# Tuning a minibinder against a flavin reductase like domain

The target was a flavin reductase like domain-containing protein from the Terrabacteria group, and the starting design was a minibinder of 69 residues.

Target sequence: MDGRMFRNIAGRFATGVTVVTTINKQGRPVGMTANSFTSLSLDPPLVLFCIGKSASLFSDFMEASAFAVNILAAEQEALSRHFAAKEIDRFAGVSYLTAKTGSPILQDVLGYFDCQVEARYEGGDHIIMIGRVVDGQERDGAPLVFYGGKYGRLAG

Starting binder: SQRAREEREHYEEEMKAYAEILAKENGGKPTPKDQAALDAFEEIEDEDELYDHYEKFMEENVDFPGLGQ

Co-folded model of the target and the binder:
Amino acid sequence: MDGRMFRNIAGRFATGVTVVTTINKQGRPVGMTANSFTSLSLDPPLVLFCIGKSASLFSDFMEASAFAVNILAAEQEALSRHFAAKEIDRFAGVSYLTAKTGSPILQDVLGYFDCQVEARYEGGDHIIMIGRVVDGQERDGAPLVFYGGKYGRLAG
Amino acid sequence: SQRAREEREHYEEEMKAYAEILAKENGGKPTPKDQAALDAFEEIEDEDELYDHYEKFMEENVDFPGLGQ
């Protein structure tokens, strides 16, 4: 199966959108848009996301001991594109807070999981990053949706 | 076909959206490379060549190329 067909099939599964964030070895905030987030376990509380080995921040995430998952609200398409664009200073002009791990928590997100890295697993051209949740919050709002390679919103 | 026209419009919108973001780092104008890619895109008629051009642009400029990666 070629990659275009794989993407077309995978795109029929609607997802939310996240920005996954951490602090790199130089002590600087970094982050990357992802829609591979999945909740994994309630006890212990675990989540995961998948990072491509060709991603510009791959080495930063392989060296990280912690990360946060920032679940984007419907109004945050521009933030999603910003954290997807290569070769820009993604945190220039972006406000953020921290909770327990020091990983950046973006403003106005629908919710976040603040995580310690629990494990990493090989998955072909990706690594599965398992996070043990140590803090989190949610707020009212509608999610940013990704479907068929396009941003969308819930109907109604 | 209608599907082919819709896909072309989508690819063009995505390329322009990211070129605009990257343009902030270049005084508000697309880089010469990004402008050349946008210009070349307009000349492509073959659907498979169009997709390959779009995919190359996205791989070079974007960490989120539509797979949720």
């Amino acid at each position: 199966m070629d990659g275009r067909m794989f993407r077309n099939i995978a795109g029929r599964f609607a997802t939310g959108v996240t920005v996954v964030t951490t602090i790199n070895k130089q002590g600087r905030p970094v982050g990357m848009t992802a829609n591979s987030f999945t909740s994994l376990s309630l006890d212990p509380p675990l989540v995961l996301f998948c990072i491509g080995k060709s991603a510009s921040l791959f080495s930063d995430f392989m060296e990280a001991s912690a990360f946060a998952v920032n679940i984007l609200a419907a109004e945050q398409e521009a933030l999603s594109r910003h954290f997807a664009a290569k070769e820009i200073d993604r945190f220039a002009g972006v406000s953020y807070l921290t909770a327990k791990t020091g990983s950046p928590i973006l403003q106005d997100v629908l919710g976040y999981f603040d995580c310690q890295v629990e494990a990493r697993y090989e998955g072909g051209d990706h690594i599965i990053m398992i996070g043990r949740v140590v803090d989190g919050q949610e707020r009212d709002g509608a999610p940013l949706v990704f479907y068929g390679g396009k941003y969308g919103r819930l109907a109604g | 076909s209608q599907r082919a026209r819709e896909e072309r419009e989508h690819y063009e919108e995505e390329m322009k959206a990211y070129a605009e973001i990257l343009a902030k780092e270049n005084g508000g104008k697309p880089t010469p490379k990004d402008q050349a890619a946008l210009d070349a895109f307009e000349e492509i008629e073959d659907e498979d060549e169009l997709y390959d051009h779009y995919e190359k642009f996205m791989e070079e400029n974007v960490d989120f190329p539509g797979l949720g990666q």

The binder's first helix lay along the target's Arg81, Ala84, Ala85 and Ile88. Its third helix offered acidic side chains to the target's Arg4 and Arg7, and its tail loop ran past the target's Ser56 and Arg90 toward Thr33, Asn35 and Phe146. All structures and binding effects here are a model's predictions, plausible guesses rather than measurements. Each round made substitutions in the best binder so far, called the working design.

Round 1. With glutamate 25 to aspartate and leucine 67 to phenylalanine, predicted binding ended up about the same. The shorter Asp25 only grazed the target's Ile88, while Phe67 rested on the target's Phe6 and Arg7 as leucine had. Neither substitution was kept.

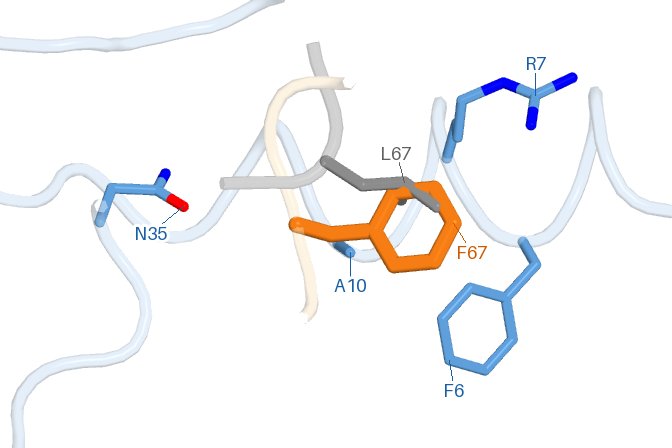
Leucine 67 to phenylalanine near the target's Phe6 and Arg7, with the old side chain gray, the new one orange and target residues blue. These views use one predicted model apiece and draw its polar contacts as dashes; some don't hold up in repeat predictions, and the text doesn't count them.

Round 2. The variant with glutamate 47 to aspartate and glutamate 59 to threonine was predicted to bind about as tightly as the working design, and was set aside. Position 47 had hardly reached the target's Arg4 anyway. Position 59 still hydrogen bonded to the target's Lys86 through its backbone, which needs no particular side chain.

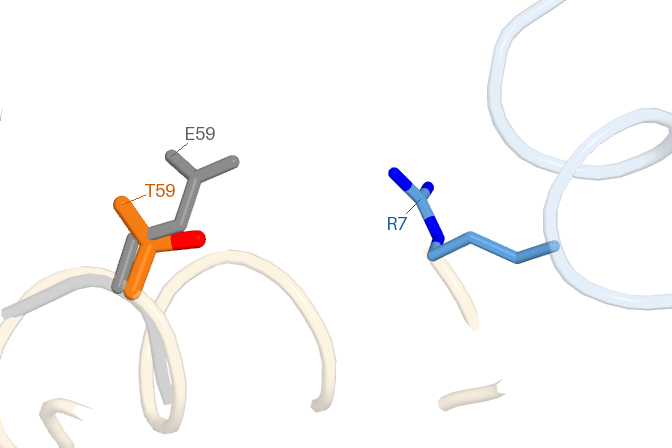
Glutamate 59 to threonine, with the target's Arg7.

Round 3. After leucine 22 to methionine and phenylalanine 64 to tyrosine, binding was expected to stay level. Position 22 remained on the fringe. In the tail, Phe64 had lain against the target's Thr33, Ala34, Asn35, Ala84, Phe146 and Tyr151, whereas tyrosine held only Phe146, so that broad contact seemed dispensable. The working design stood.

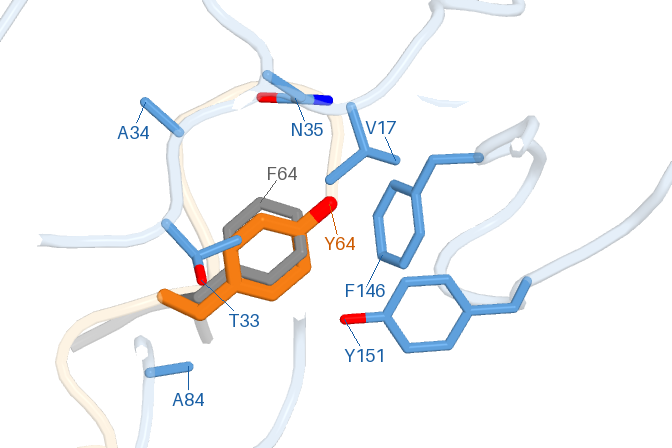
Phenylalanine 64 to tyrosine among the target's Thr33, Asn35, Phe146 and Tyr151.

Round 4. As for tyrosine 18 to aspartate with valine 62 to glutamate, modelled binding came out far worse. Tyr18 had covered the target's Arg81, Ala84 and Ala85, and aspartate made no lasting contact. Glu62 still met the target's Ala84, but brought a charge to a nonpolar spot. Either change could have been costly, and both were dropped.

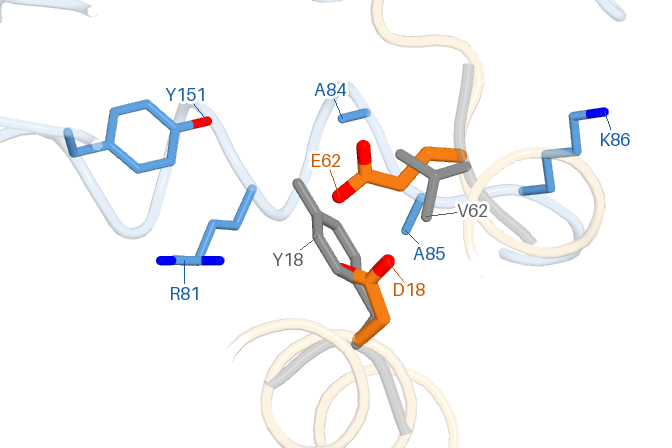
Tyrosine 18 to aspartate and valine 62 to glutamate by the target's Arg81, Ala84 and Ala85.

Round 5. The variant combining tyrosine 18 to leucine and phenylalanine 64 to tyrosine was predicted to bind less tightly. Leu18 reached only the target's Ala85, and Tyr64 just brushed the target's Arg7 and Thr33. Since Tyr64 had been tolerated in round 3, the lost ring at position 18 was the likelier cause. The pair was discarded.

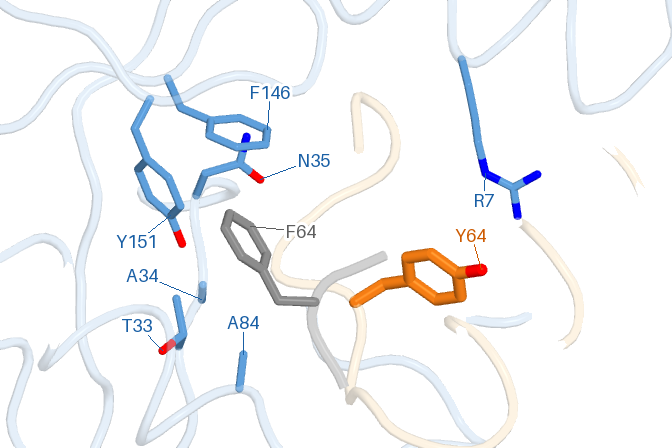
Phenylalanine 64 to tyrosine, with the target's Arg7, Thr33 and Phe146.

Round 6. With glutamate 47 to methionine and phenylalanine 64 to tyrosine, expected binding held steady, leaving the working design unchanged. Met47 stayed at the edge of the target's Arg4. Tyr64 leaned on the target's Phe146 and hydrogen bonded to the backbone of Gly149, settling differently again without a net benefit.

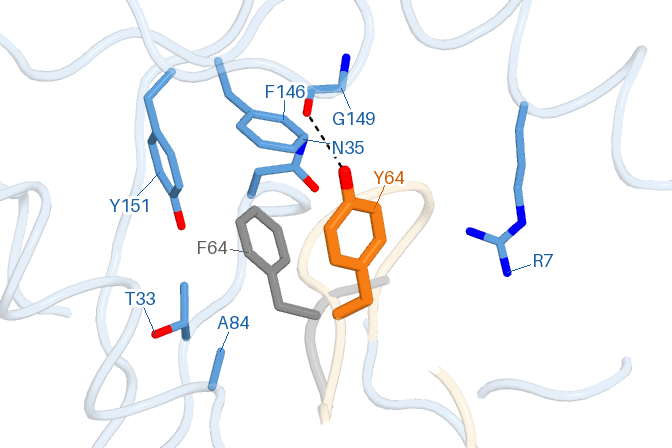
Phenylalanine 64 to tyrosine beside the target's Phe146 and Gly149.

Round 7. Proline 65 to leucine left the binder with better predicted binding. Proline had made no stable contact, but leucine nestled against the target's Met32, Ala34, Phe49 and Ile51, while its backbone hydrogen bonded with those of Thr33, Asn35 and Ser36. Leucine offers both a greasy side chain and the backbone NH that proline lacks, which probably helped the tail settle. This became the working design.

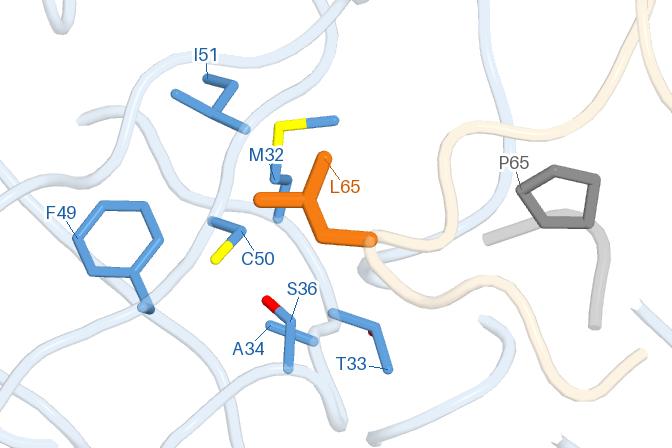
Proline 65 to leucine near the target's Met32, Ala34, Phe49 and Ile51, with the old binder laid onto the new pose.

Round 8. The variant carrying histidine 10 to tyrosine and tyrosine 18 to phenylalanine was predicted to bind more weakly, and was dropped. Tyr10 preserved histidine's contacts with the target's Gly149 and Lys150, and Phe18 still covered the target's Arg81, Ala84 and Ala85. The contacts did not explain the decline.

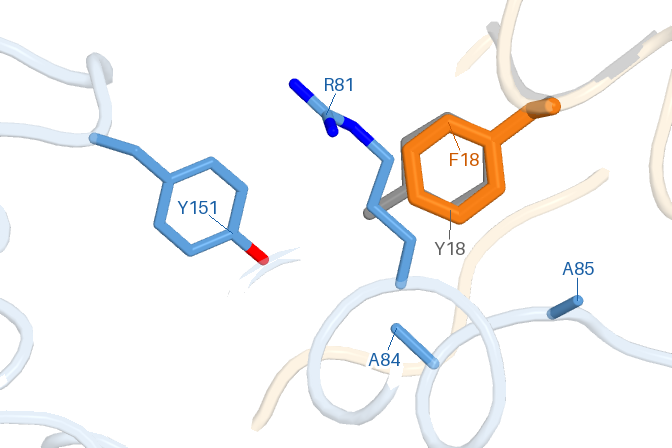
Tyrosine 18 to phenylalanine against the target's Arg81, Ala84 and Ala85.

Round 9. Following glutamate 14 to glutamine and glycine 68 to leucine, binding was expected to decrease. On the first helix, a salt bridge to the target's Arg81 became a neutral hydrogen bond. In the tail, Leu68 gained packing on the target's Phe146 but gave up glycine's flexibility. The lost charge was a plausible culprit, though not isolated, and neither change was kept.

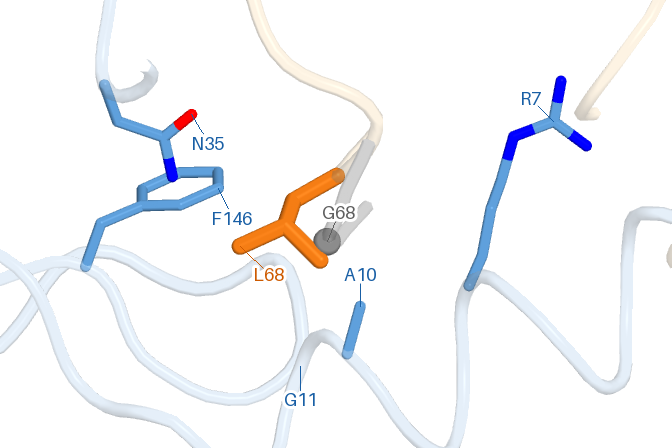
Glycine 68 to leucine near the target's Arg7, Ala10 and Phe146.

Round 10. With valine 62 to tyrosine and aspartate 63 to tyrosine, computed binding ended up far worse. Asp63 had formed a salt bridge with the target's Arg90 and hydrogen bonds to both the side chain and backbone of Ser56. Tyrosine retained some hydrogen bonding but lost the charge pairing. The binder's Tyr18 and Glu25 also lost contacts, suggesting that the new rings disturbed the wider fit. Both were discarded.

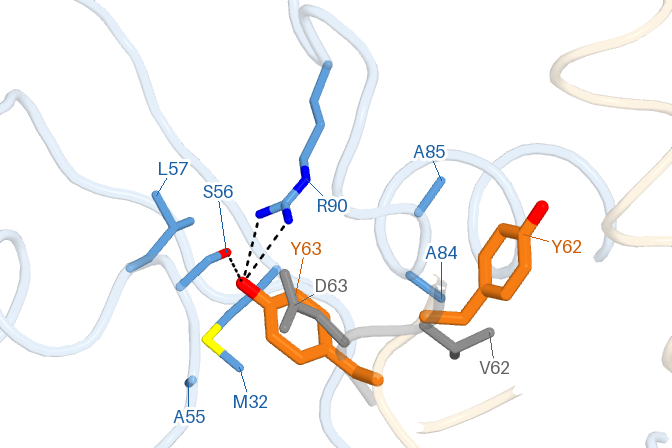
Aspartate 63 to tyrosine and valine 62 to tyrosine by the target's Ser56, Ala84 and Arg90.

Round 11. The glutamate 14 to tryptophan variant was predicted to bind less tightly, and was set aside. Tryptophan packed against the target's Phe146 and Tyr151 and hydrogen bonded to the Gly149 backbone, while the binder's Glu13 took over pairing with the target's Arg81. Those gains apparently could not replace an acid at position 14 itself.

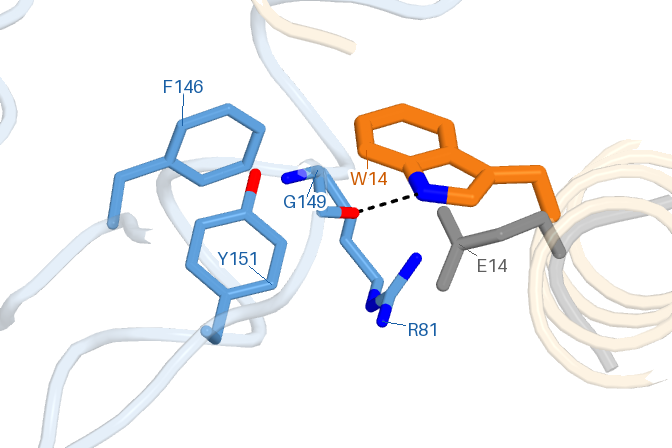
Glutamate 14 to tryptophan among the target's Arg81, Phe146, Gly149 and Tyr151.

Round 12. When glutamate 14 to tryptophan came with aspartate 48 to tyrosine, expected binding fell sharply. Trp14 again gave up the target's Arg81, and Tyr48 forfeited the third helix's salt bridge to the target's Arg4. The drop exceeded that for tryptophan alone, suggesting that an acid near Arg4 mattered too. Neither was retained.

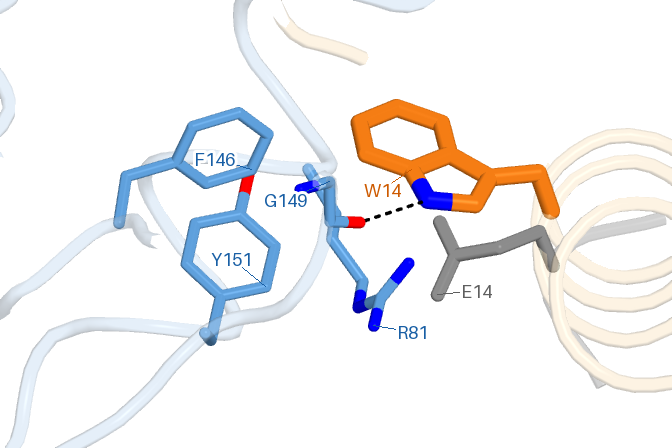
Glutamate 14 to tryptophan, with the target's Arg81, Phe146 and Gly149.

Round 13. As for glutamate 14 to valine with leucine 67 to asparagine, predicted binding came out worse. Valine scarcely reached the target's Arg81. Leu67, which by then packed on the target's Phe6 and His126, gave way to a polar side chain with only glancing contacts, and the binder's Leu65 lost part of its hold. The pair was dropped.

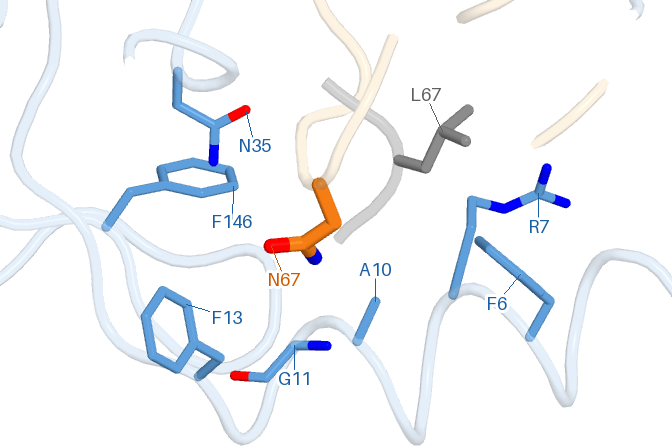
Leucine 67 to asparagine near the target's Phe6, Arg7 and Ala10.

Round 14. The variant with tyrosine 51 to lysine and glutamate 55 to aspartate was predicted to match the working design, and was not adopted. Lys51 still lay against the target's Arg4, despite their like charges. The binder's Asp48 lost its bridge to that arginine, but its Asp52 and Asp55 stepped in, so neighboring acids seemed able to share the job.

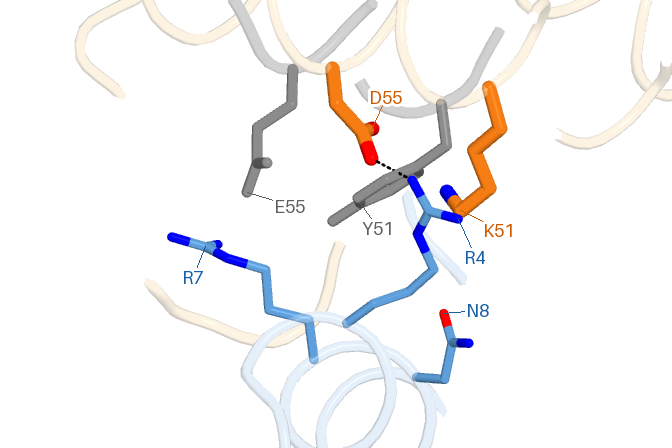
Tyrosine 51 to lysine and glutamate 55 to aspartate by the target's Arg4 and Arg7.

Round 15. After histidine 10 to tryptophan and valine 62 to isoleucine, binding was expected to weaken. Trp10 packed on the target's Gly149 and Lys150 but lacked histidine's hydrogen bond to the Gly149 backbone. Ile62 stayed on the target's Ala84, while the binder's Tyr18 slipped off Ala84 and Ala85, perhaps crowded by the added bulk. Both were discarded.

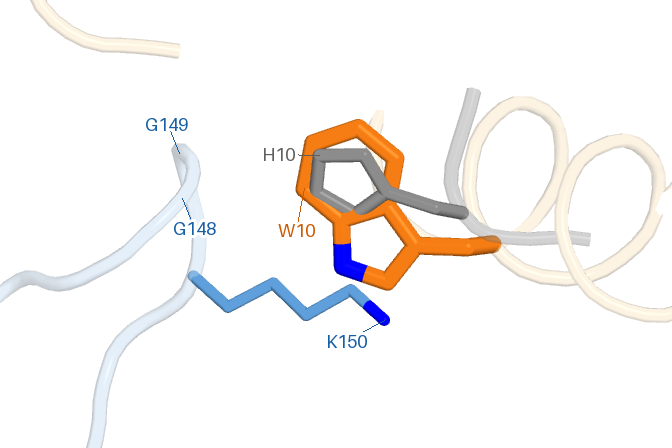
Histidine 10 to tryptophan beside the target's Gly149 and Lys150.

Round 16. With leucine 22 to arginine and glutamate 25 to glutamine, the binder ended up with better modelled binding. Arg22 packed on the target's Ile88, which leucine had only skimmed. Gln25 kept Ile88 and added packing and a hydrogen bond to the backbone at the target's Asp89. A less negative helix plausibly suited this acidic loop, though the credit could not be divided. Both entered the working design.

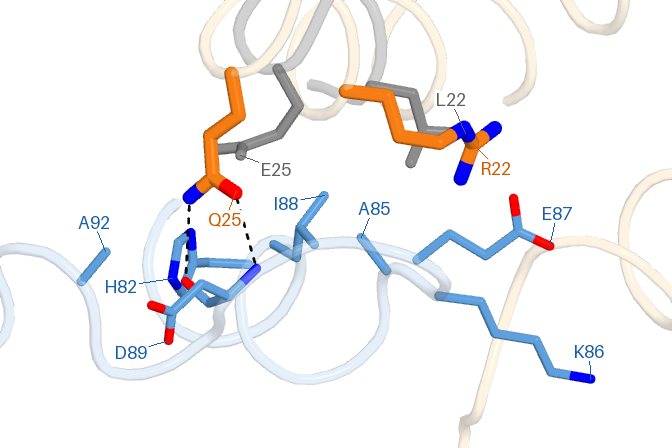
Glutamate 25 to glutamine and leucine 22 to arginine along the target's Lys86, Ile88 and Asp89.

Round 17. The variant with glutamate 13 to aspartate and phenylalanine 64 to arginine was predicted to bind more tightly. Position 13 had no stable contact before or after. Arg64 left the target's Thr33, Asn35 and Phe146 to lie against Arg7, despite the like charge. The binder's Leu65 gained packing on the target's Val17, Thr33 and Asn35, so the benefit may have come from making room for it. Both substitutions were carried forward.

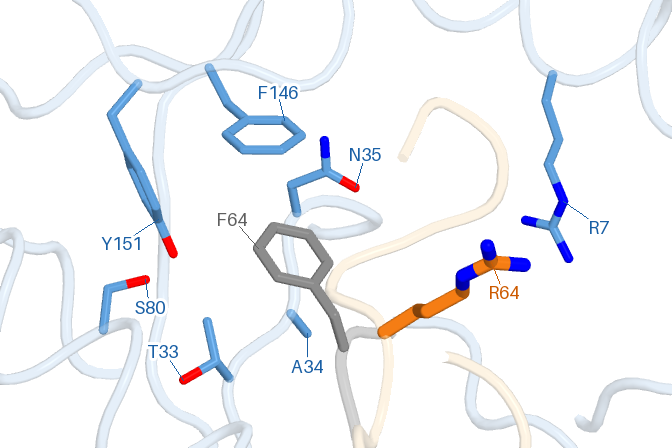
Phenylalanine 64 to arginine, with the target's Arg7, Thr33, Asn35 and Phe146.

Round 18. Once glutamate 60 to asparagine and valine 62 to glutamate were made, expected binding dropped steeply. Position 60 stayed marginal. Glu62 reached the target's Ser56 and Arg90, the usual partners of the binder's Asp63, while Arg64 lost its packing on the target's Arg7 and Leu65 left the target's Val17. The attractive new salt bridge may have pulled the tail out of place. Neither change was kept.

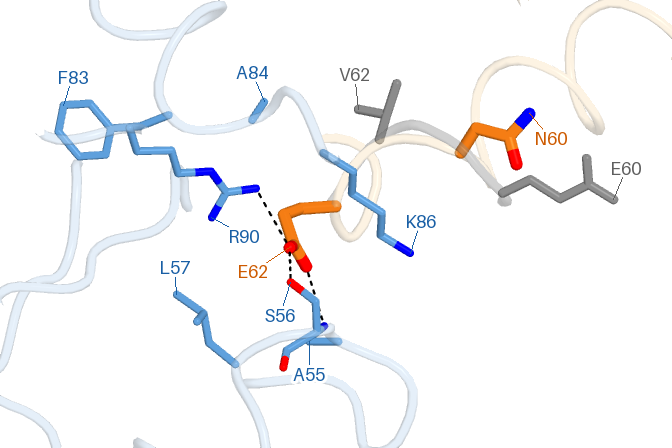
Valine 62 to glutamate and glutamate 60 to asparagine near the target's Ser56, Lys86 and Arg90.

Round 19. Glutamate 55 to histidine left predicted binding about where it was. Histidine gave up a salt bridge and made only slight contact with the target's Arg7, so that pairing appeared to contribute little. The working design kept its glutamate.

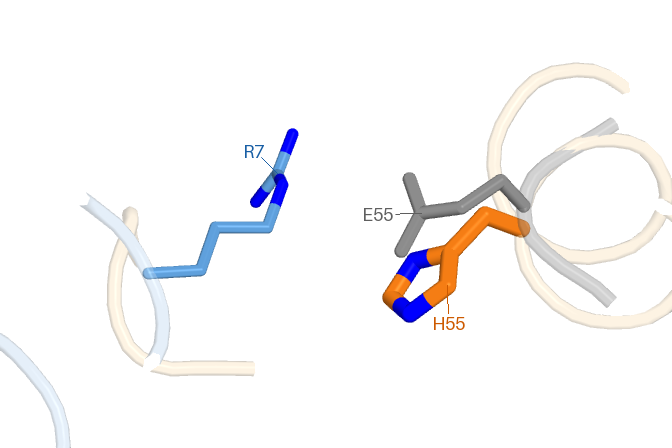
Glutamate 55 to histidine beside the target's Arg7.

The best design was the one from round 17, carrying Asp13, Arg22, Gln25, Arg64 and Leu65. It was predicted to bind far better than the start, with a confidently modelled interface.

Final binder: SQRAREEREHYEDEMKAYAEIRAKQNGGKPTPKDQAALDAFEEIEDEDELYDHYEKFMEENVDRLGLGQ

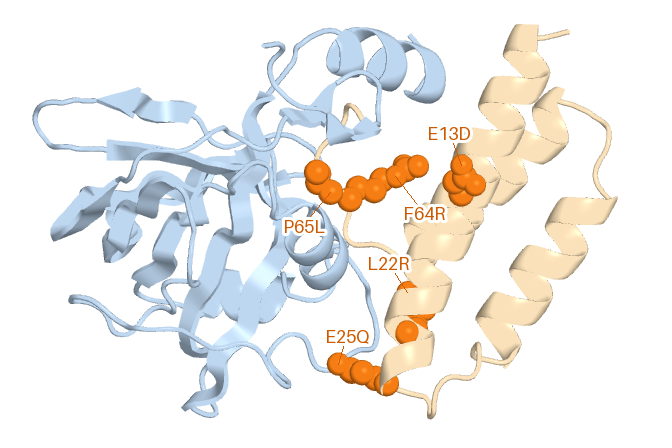
The final complex, with the target pale blue, the binder pale orange and side chains that differ from the start as orange spheres.

In the binder's tail, the predictions favor leucine at 65, the only gain traced to a single substitution, finally packed on the target's Val17, Thr33, Asn35, Phe146 and Tyr151. They also favor a compact valine at 62 on the target's Ala84, aspartate at 63 for its Ser56 and Arg90, and a hydrophobic residue at 67 for its Phe6. Position 64 need not be aromatic.

On the first helix, they favor glutamate at 14 for the target's Arg81, tyrosine at 18 over its Ala84 and Ala85, and arginine at 22 with glutamine at 25 along its Ile88 and Asp89. The third helix appears to need an acid within reach of the target's Arg4.

The predictions argue against removing the charge at 14 and, less certainly because those substitutions came in pairs, against shrinking 18, putting larger rings at 10 or 63, and adding bulk or charge at 62. Extra contacts often came with weaker predicted binding when they displaced existing ones.